# Reading an antibody interface on an adenylate-forming enzyme

The target, a class I adenylate-forming enzyme family protein from Actinomycetes (possibly a single domain): TKDADGYYTIVDRKKDLIIRGGYNVYPREVEEILYQHPAVAEAAVIGIQHAELGEEVGAAVALKPGAEVDPEELKNFVRDRLAAYKYPRSVWLVDALPKGPTGKILRRKVERSE

The starting binder, an antibody Fv: VH: DVQLQESGPSLVKPSQTLSLTCSVTGDSIKLGIWSWIRKFPGNRLEYMGYVDDDGNTYYNPSLKSRISITRDTSKNQYYLDLNSVTTEDTATYYCANQNGLYWGQGTLVTVSA VL: DIVLTQSPATLSVTPGNSVSLSCRASQSVIDNLHWYQQKSHESPRLLIKYASERISGIPSRFRGRGRGTRFRLSINSVETEDFGMYFCQQAHNKSGTFGGGTKLEIK

The predicted pose of the binder on its target:
């Protein structure tokens, strides 16, 4: 389940790895692919609690001003470019991603919209 | 414990379709990513493709749209169809999960007139 | 597409000696490189995932290293059960390419 206390100031290094059913997925690798899409302004890739897999790959994406894209297109964009266990099974659009005092995106504060 | 087992013909005539079944026990195929790989005489491995947990597929371009991989989650099976075979398709065919931890025993398929 | 080139094609070794097998990728796969062993009449067996992570149950004499385009599998003090084929596979993109293999045989 989602951790309502995602505001903890715990060091982010432990969250640099999603384990999806025994597969290692690095959020940054997936984020870098998403940034190649012309409509994407910001992206945060996170692990979503999953009863059978332990974690599932999800992505919160903020688009560039005026851009419109179906989340399925973003999912397919990653699917076409990375191995199958890495692409996010859920992609949702957000107005802005949560950031810390330094302006760095805080993955642990990203919430699944679906 | 997860086990995979290939089944299908050991001999197929040229121009026919090679059809194989992978039966999976010990876990559901619903959430996995399931591959077909073949080993040619001379010990070369070729990754043929996969079907993923959303039902999406990848096919090796070398197979020129001759390949189809499908699944039936109610039977816990997934399938390989390879159309228009030639003697160059003679190989041992393996089913495997994508991370390579679980493999079937392999089935030799000979394509011969 | 990503081509993996393994060398040497055949490696002859006396049991007890150590060997190193090479896999080179045509473009960077970062650490998305796996190693398999395949003995006669057996299915491939995953030894090392992600360049260096040994699979549970694999003897510590097997060690993987590398990143980017150059990878090696080392076997310290080869045992008689180690003879067979060794393959690398990239898991960087969806094509999942295998290398051509190295045959490890008794000298």
């Amino acid at each position: 389940t989602k951790d309502a206390d995602g505001y903890y100031t715990i060091v982010d290094r432990k969250k640099d790895l999603i384990i999806r059913g025994g597969y290692n997925v690095y959020p940054r690798e997936v984020e870098e692919i998403l940034y190649q899409h012309p409509a994407v302004a910001e992206a945060a890739v996170i692990g979503i609690q999953h009863a059978e897999l332990g974690e599932e790959v999800g992505a919160a994406v903020a688009l560039k001003p005026g851009a419109e894209v179906d989340p399925e297109e973003l999912k397919n964009f990653v699917r076409d470019r990375l191995a199958a266990y890495k692409y996010p099974r859920s992609v949702w659009l957000v107005d802005a991603l949560p950031k810390g005092p330094t302006g760095k995106i805080l993955r642990r504060k990203v919430e699944r919209s679906e | 414990d997860v086990q995979l087992q290939e089944s299908g013909p050991s001999l197929v005539k040229p121009s026919q379709t090679l059809s194989l079944t992978c039966s999976v026990t010990g876990d559901s195929i619903k959430l996995g990513i399931w591959s077909w790989i073949r080993k040619f005489p001379g010990n070369r491995l070729e990754y043929m493709g996969y079907v993923d947990d959303d039902g999406n597929t990848y096919y090796n371009p070398s197979l020129k749209s001759r390949i189809s991989i499908t699944r039936d989650t109610s039977k816990n099976q997934y399938y390989l169809d390879l159309n228009s075979v030639t003697t160059e398709d003679t190989a041992t065919y393996y089913c495997a999960n994508q991370n390579g931890l679980y493999w079937g025993q392999g089935t030799l398929v000979t394509v011969s007139a | 597409d990503i081509v993996l080139t393994q060398s040497p094609a055949t490696l002859s070794v006396t049991p007890g000696n150590s060997v190193s097998l090479s896999c080179r990728a045509s473009q960077s796969v970062i650490d998305n490189l796996h190693w398999y062993q395949q003995k006669s009449h057996e299915s491939p067996r995953l030894l090392i995932k992600y360049a260096s992570e040994r699979i549970s149950g694999i003897p510590s004499r097997f060690r993987g290293r590398g990143r980017g385009t150059r990878f090696r599998l080392s076997i310290n003090s080869v045992e008689t059960e180690d003879f067979g084929m060794y393959f690398c596979q990239q898991a960087h993109n969806k094509s999942g390419t295998f290398g051509g293999g190295t045959k490890l045989e008794i000298k």

The site combines the target's strands around R20, Y23 and N24, a helical stretch around K75, R79 and D80, and loops carrying E52, L53 and A83 through R89. All structures here are modeled, so every effect on binding is a prediction rather than a measurement.

HC and LC mark the binder's heavy and light chains, each numbered sequentially. Residues without a prefix belong to the target. Each mutant is made from, and compared with, the baseline: the best design so far.

## Aromatic contacts and CDR-H1

Q: HC Y50 rests on A84, HC N99 lies against Y23, and LC E53 hydrogen-bonds to N24. Does HC Y50N + HC N99Q + LC E53F do anything to predicted binding?

A: Yes, it weakens it greatly, and the baseline stays. The mutant has no reliable modeled pose. Removing the ring from A84 and the polar partner from N24 could both matter, but their effects cannot be separated.

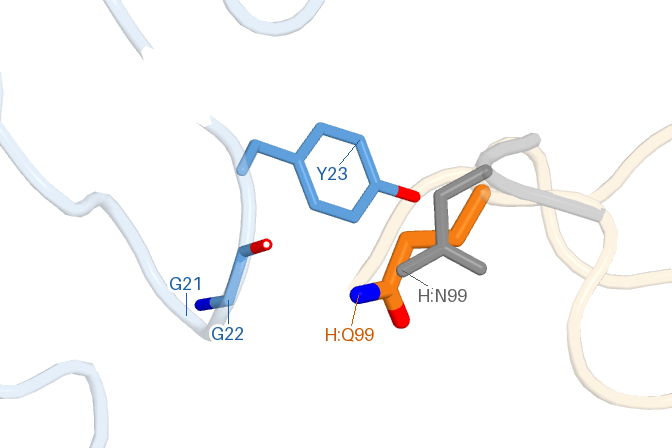
HC N99Q, laid onto the baseline's pose near G22 and Y23, with the old side chain gray, the new one orange and target residues blue. Throughout, dashed lines are the polar contacts of just the one model drawn; a bond that most other predictions lack is treated as absent in the text.

Q: In CDR-H1, HC L31 packs against E52 and L53. LC I30 grazes E29, and framework residue LC K49 has no steady contact. After HC L31I + LC I30P + LC K49S, does predicted binding go down?

A: Yes, steeply, so the baseline stands. The binder's placement becomes uncertain. Isoleucine branches closer to the backbone than leucine and may fit poorly, though the proline could also distort CDR-L1.

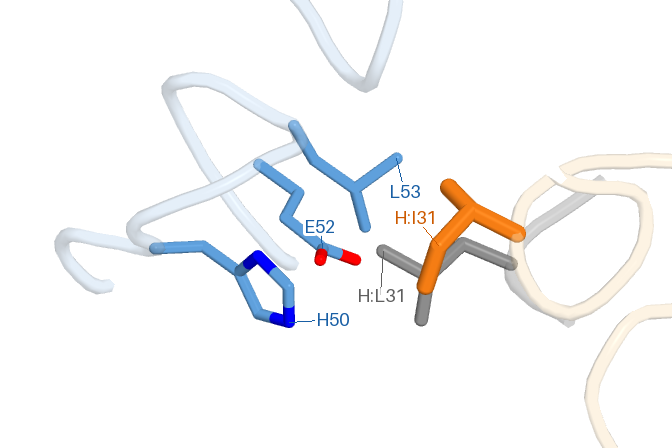
HC L31I beside H50, E52 and L53.

Q: HC D53 forms salt bridges with R20 and R89, HC N97 brushes Y23, and LC Y50 hydrogen-bonds to Y85 and the N24 backbone. With HC L31 still against E52 and L53, what does HC L31I + HC D53Y + HC N97Q + LC Y50W do to predicted affinity?

A: It lowers it sharply, and the mutant is dropped. No trustworthy pose emerges. Losing a negative charge between two arginines is one plausible cause among several.

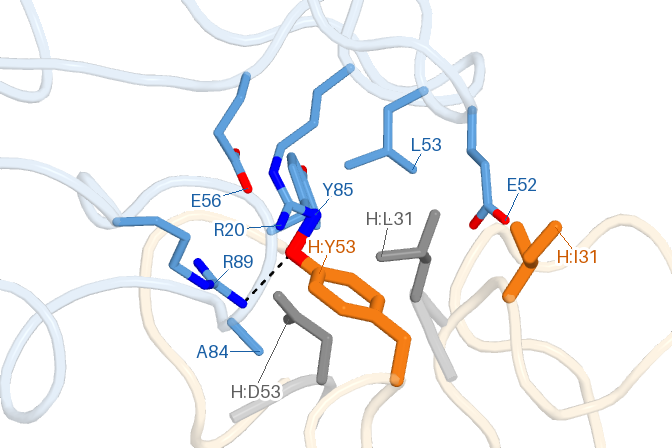
HC D53Y and HC L31I with R20, R89, E52 and L53.

## CDR-L3 and CDR-H2

Q: LC K94, in CDR-L3, forms a salt bridge with D80, and HC N99 contacts Y23. LC I30 skims E29, while LC N93 skims R81 through A83. With HC N99S + LC I30Q + LC N93T + LC K94L, would the modeled complex be more or less stable?

A: Less stable, so nothing carries forward. HC S99 bonds to Y23 through its backbone, and LC H92 gains a hydrogen bond to E29. LC L94 packs on D80 and R81 but cannot pair with a charge, which may outweigh those gains.

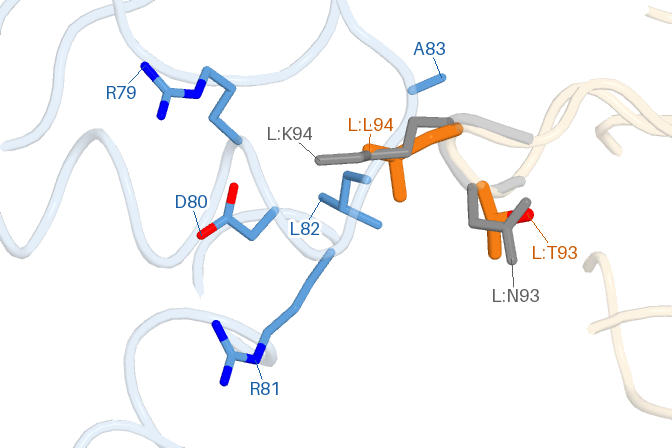
LC K94L and LC N93T along R79 through A83.

Q: HC L31 sits on E52 and L53, HC I33 sits on A84 and Y85, and HC Y58 has no lasting contact. For someone deciding whether to order HC L31S + HC I33F + HC Y58F, is it predicted to bind better or worse?

A: Much worse, and the baseline is kept. The model cannot place it with confidence. Serine may leave a gap beside L53, while phenylalanine may crowd A84 and Y85.

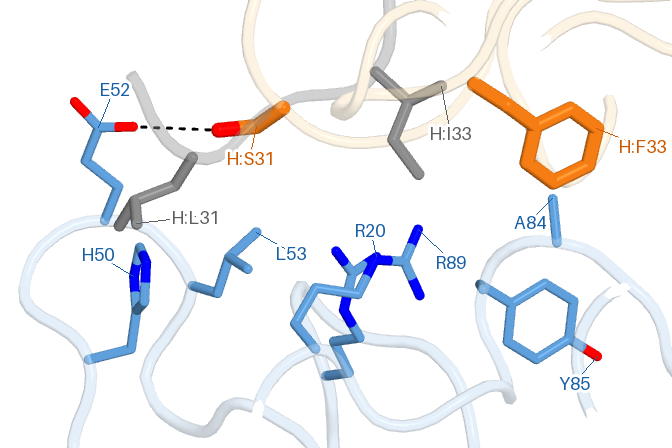
HC I33F and HC L31S near A84, Y85, E52 and L53.

Q: HC D53, in CDR-H2, pairs with R20 and R89 but also lies near the like-charged E56. LC I30 hardly reaches E29. Is HC D53Y + LC I30T predicted to bind worse than the baseline?

A: Yes, far worse, and it is set aside without a dependable pose. Since LC I30 is peripheral, the likelier cause is the bulky, neutral tyrosine. Attraction to the arginines seems to matter more than repulsion from E56.

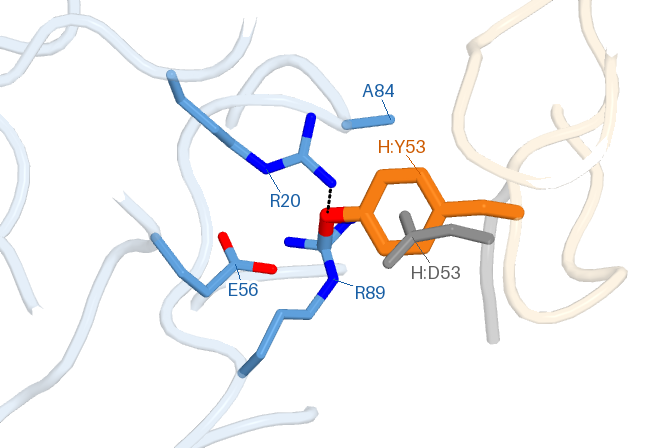
HC D53Y among R20, E56 and R89.

Q: HC N56 leans on R79, the LC A91 backbone hydrogen-bonds to K86, and LC N93 lightly touches R81 through A83. Does HC N56Y + LC A91I + LC N93T change predicted binding at all?

A: Yes, it strengthens it, and all three mutations enter the baseline. HC Y56 packs on R79, while LC I91 packs on Y85 and bonds to it through the backbone. LC T93 only grazes A83.

Elsewhere, HC D54 gains a hydrogen bond to Y87 and LC D31 gains one to Y26. The bonds from LC N32 to K86 and LC Y50 to Y85 disappear, as does the LC K94 salt bridge. Better packing from the larger side chains may explain the net gain.

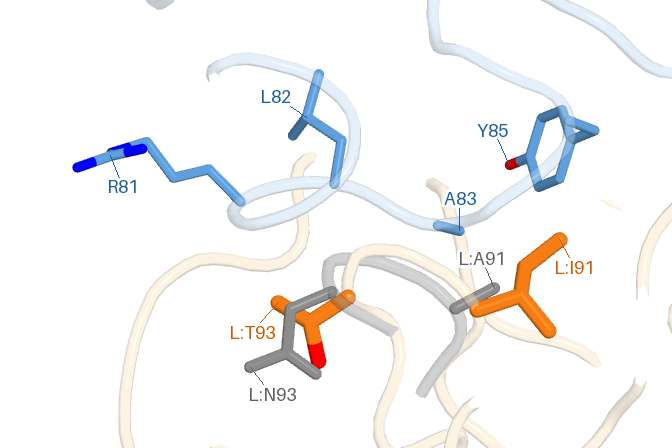
LC A91I and LC N93T near Y85 and R81 through A83.

Q: HC D53 still bridges R20 and R89, while LC I30 and LC T93 just brush E29 and A83, respectively. Does predicted binding fall after HC D53P + LC I30D + LC T93I?

A: Yes, a long way, so the baseline holds. HC P53 scarcely reaches the arginines, LC D30 puts a negative charge near E29, and LC I93 remains peripheral. Both charge changes look unfavorable. New links from HC D52 to R89 and LC N32 to E29 apparently cannot compensate.

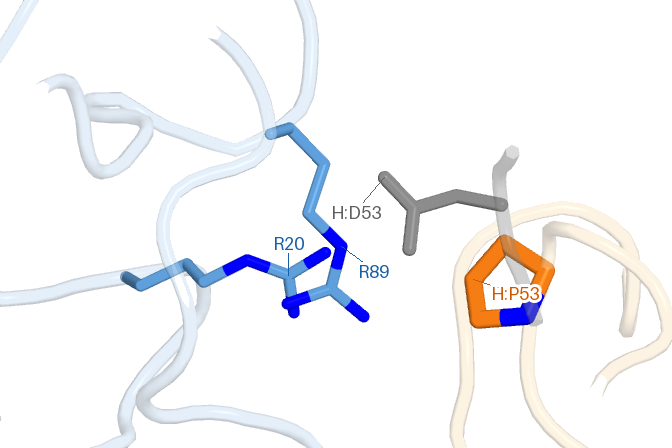
HC D53P facing R20 and R89.

## Around Y23, N24, R79 and Y87

Q: In CDR-H3, HC N99 packs on Y23 and bonds to it through the backbone. LC E53 hydrogen-bonds to N24. What does HC N99W + LC E53S do to predicted affinity?

A: It lowers it, leaving the baseline unchanged. HC W99 keeps its contacts and adds a hydrogen bond to Y23. However, LC S53 loses steady contact with the target, and HC D54 loses its bond to Y87. These losses may outweigh the local gain.

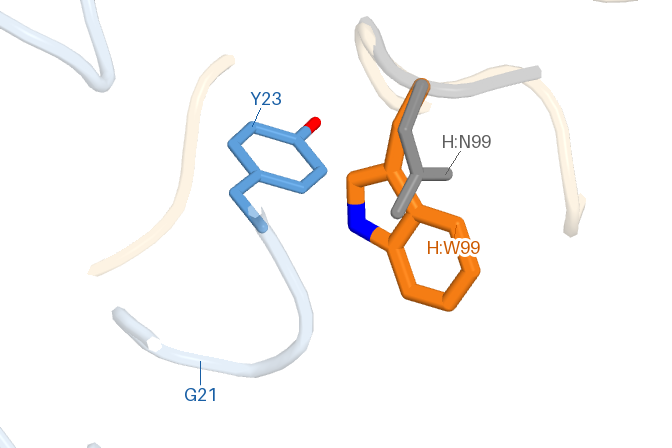
HC N99W beside G21 and Y23.

Q: HC Y50 covers A84, and HC Y56 lies against R79. If HC Y50V + HC Y56D went into the binder, would the modeled complex be more or less stable?

A: Much less stable, and neither mutation is kept. HC D56 gains a salt bridge with R79, but HC V50 no longer holds contact with the target. An exposed charge pair probably cannot replace the packing of two aromatic rings.

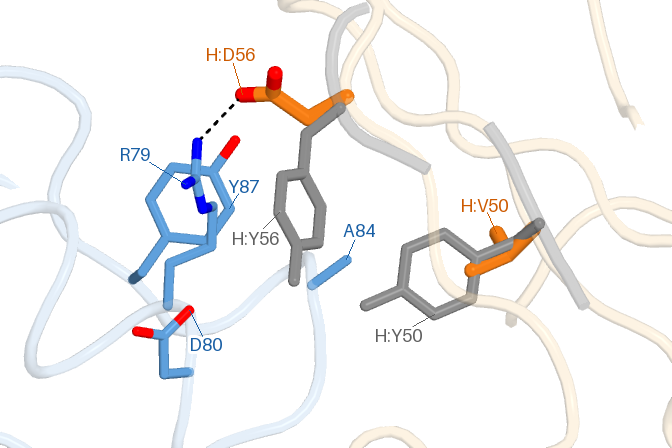
HC Y56D and HC Y50V near R79 and A84.

Q: HC Y56 contacts R79, and LC I30 grazes E29. LC Y50 packs on Y23 and N24 and bonds to the N24 backbone. Is HC Y56L + LC I30P + LC Y50R predicted to bind better or worse?

A: Far worse, so it is discarded. HC L56 still contacts R79, while LC P30 has no steady partner. LC R50 lies against N24 and Y26 without the backbone bond. LC D31 loses its packing on Y26, and LC E53 its bond to N24, suggesting that this whole patch is disturbed.

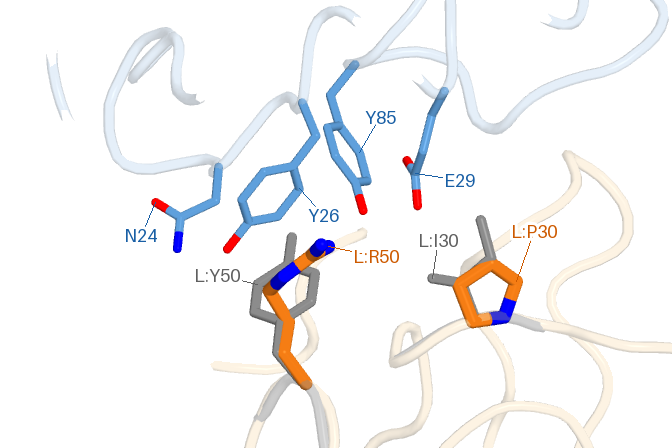
LC Y50R and LC I30P near N24, Y26 and E29, with the old binder laid onto the new pose.

Q: HC I33 packs on A84 and Y85, and LC I30 brushes E29. HC D52 hydrogen-bonds to Y87, and LC N32 to Y85. Is HC I33Y + HC D52M + LC I30V + LC N32S worse in predicted binding than the baseline?

A: Yes, by a wide margin, and the baseline remains. The pose is unresolved. Another ring at HC 33 may cause crowding, and methionine is a poor hydrogen-bond partner for Y87.

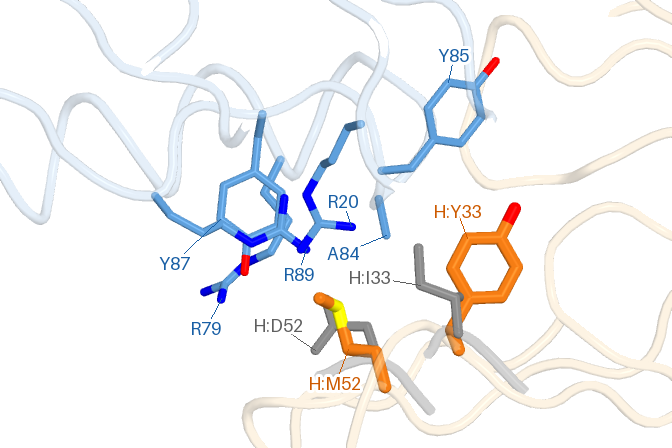
HC I33Y and HC D52M near A84, Y85 and Y87.

Q: HC D52 bonds to Y87, while LC K94 packs on D80 and bonds to its backbone. Does HC D52Y + LC K94E affect predicted binding?

A: Yes, it weakens it severely, so neither mutation stays. No convincing pose is found. Tyrosine may be too large beside Y87, and glutamate would bring a like charge toward D80.

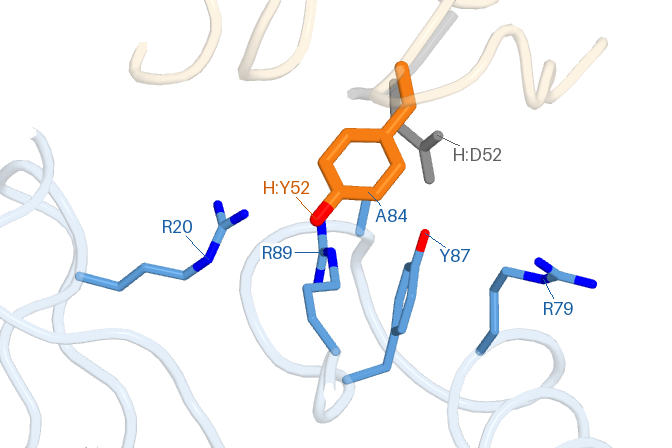
HC D52Y near Y87 and R89, laid onto the baseline's pose.

## CDR-L1, CDR-H3 and their neighbors

Q: HC Q98 skims Y23, A84 and Y85, and LC N32 hydrogen-bonds to Y85. LC S95 and LC G96 have no steady contacts. After HC Q98E + LC N32Y + LC S95L + LC G96P, does predicted binding go down?

A: No, it goes up, and this mutant becomes the baseline. LC Y32 bonds to the N24 backbone and packs on N24, Y26, Y85 and K86. HC E98 settles against Y23, while LC L95 and LC P96 stay off the target.

LC K94 now bonds to the R79 backbone and adds packing on R81 and L82. Contacts from HC L31 to L53, LC Y50 to Y23 and LC E53 to N24 lapse. The new ring's broad contact is a plausible source of the gain, though it is not tested alone.

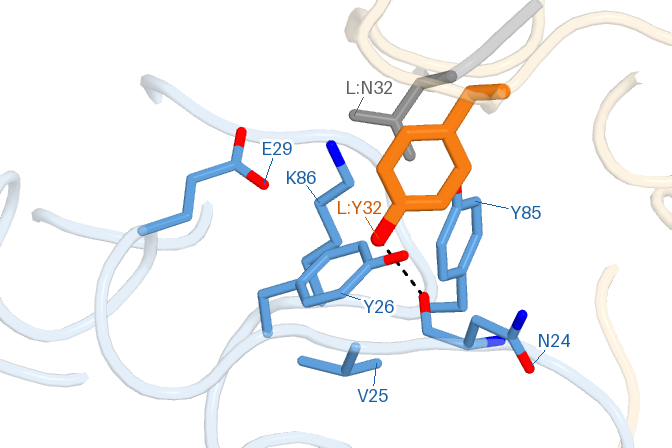
LC N32Y among N24, Y26, Y85 and K86.

Q: HC N99 still packs on Y23 and bonds to it through the backbone, while HC L101 makes no stable contact. What does HC N99Q + HC L101D do to predicted affinity?

A: It raises it, and both mutations join the baseline. HC Q99 keeps the Y23 contacts and adds a hydrogen bond to the G22 backbone, probably thanks to its extra length. HC L31 regains L53. HC D101 stays off the target, so contacts do not explain any part it plays. HC N99Q also appears in the first mutant, where its companions or the different baseline may account for the opposite result.

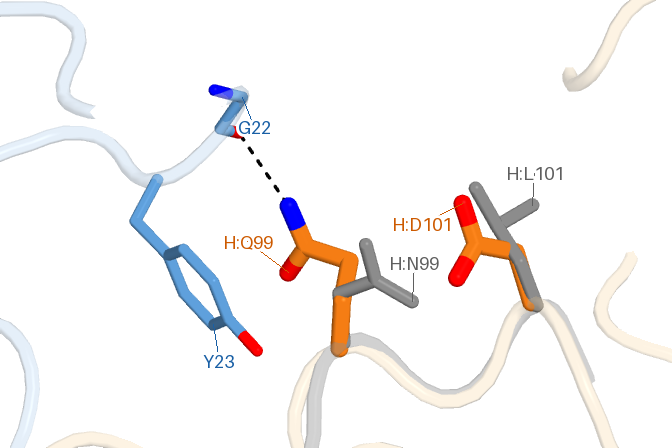
HC N99Q and HC L101D, shown with G22 and Y23.

Q: HC I33 rests on A84 and Y85, HC D53 bridges R20 and R89, and HC Y56 rests on R79. Would HC I33L + HC D53N + HC Y56W make the modeled complex more or less stable?

A: Far less stable, so the baseline is retained. HC L33 trades Y85 for Y23, and HC W56 still packs on R79. HC N53 reaches both arginines, but only through hydrogen bonds, while HC D54 switches its salt bridge from K75 to R89. As with tyrosine and proline at HC 53, the missing charge is a likely contributor.

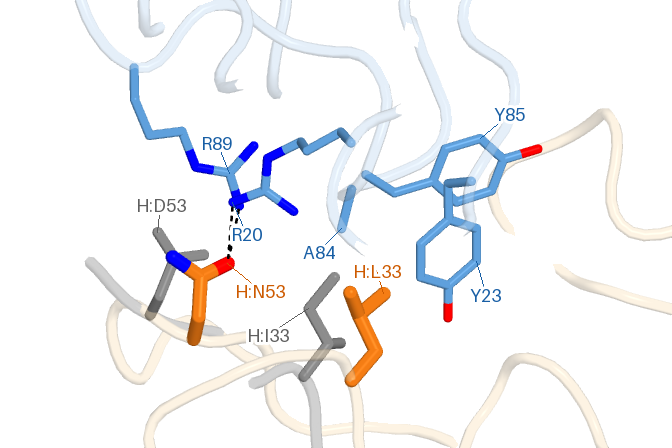
HC I33L and HC D53N with Y23, A84, R20 and R89.

Q: HC L31 contacts E52 and L53, HC Q99 bonds to G22 and Y23, and LC H92 bonds to K86. LC K94 bonds to the R79 backbone and lies along D80 through L82. Is HC L31K + HC Q99S + LC H92N + LC K94M predicted to bind better or worse?

A: Much worse, and it is not adopted. LC N92 preserves the K86 bonds, but HC K31 loses L53, HC S99 loses G22, and LC M94 packs without bonding to R79. These separate losses probably add up.

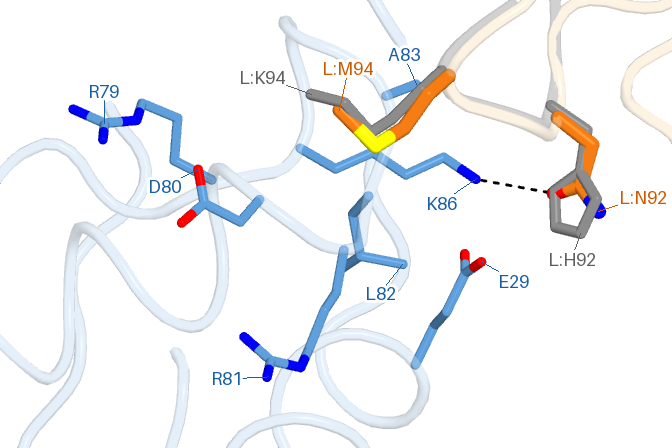
LC K94M and LC H92N beside R79 through A83 and K86.

## What this target wants

The best design carries HC N56Y + HC Q98E + HC N99Q + HC L101D + LC N32Y + LC A91I + LC N93T + LC S95L + LC G96P. It has a confidently modeled interface and is predicted to bind far better than the start.

Its sequence: VH: DVQLQESGPSLVKPSQTLSLTCSVTGDSIKLGIWSWIRKFPGNRLEYMGYVDDDGYTYYNPSLKSRISITRDTSKNQYYLDLNSVTTEDTATYYCANEQGDYWGQGTLVTVSA VL: DIVLTQSPATLSVTPGNSVSLSCRASQSVIDYLHWYQQKSHESPRLLIKYASERISGIPSRFRGRGRGTRFRLSINSVETEDFGMYFCQQIHTKLPTFGGGTKLEIK

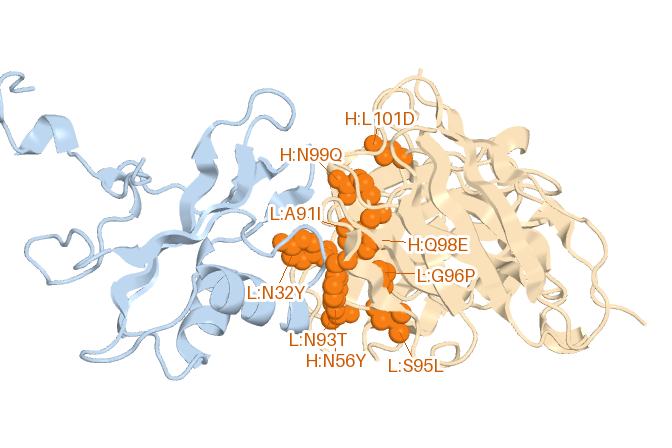
The final complex, with the target pale blue, the binder pale orange and side chains that differ from the start as orange spheres.

Because mutations come in groups, preferences at single positions are inferences. The predictions favor aspartates at HC 52, 53 and 54, facing R20, K75, Y87 and R89. They favor tyrosines at HC 50 against A84, HC 56 against R79, LC 50 against N24, and LC 32 between Y26 and Y85. Aliphatic packing comes from HC L31 on L53, HC I33 on A84 and Y85, and LC I91 on Y85.

The favored polar contacts need the right reach: HC Q99 to the G22 backbone, LC K94 to the R79 backbone, LC D31 to Y26, and LC H92 to K86. HC E98 adds packing on Y23.

The predictions argue against neutralizing HC D52 or HC D53, replacing HC L31 or LC K94, putting a ring at HC 33, or placing an acid next to E29. A new bond is unlikely to help if it comes at the expense of this established packing and charge pairing.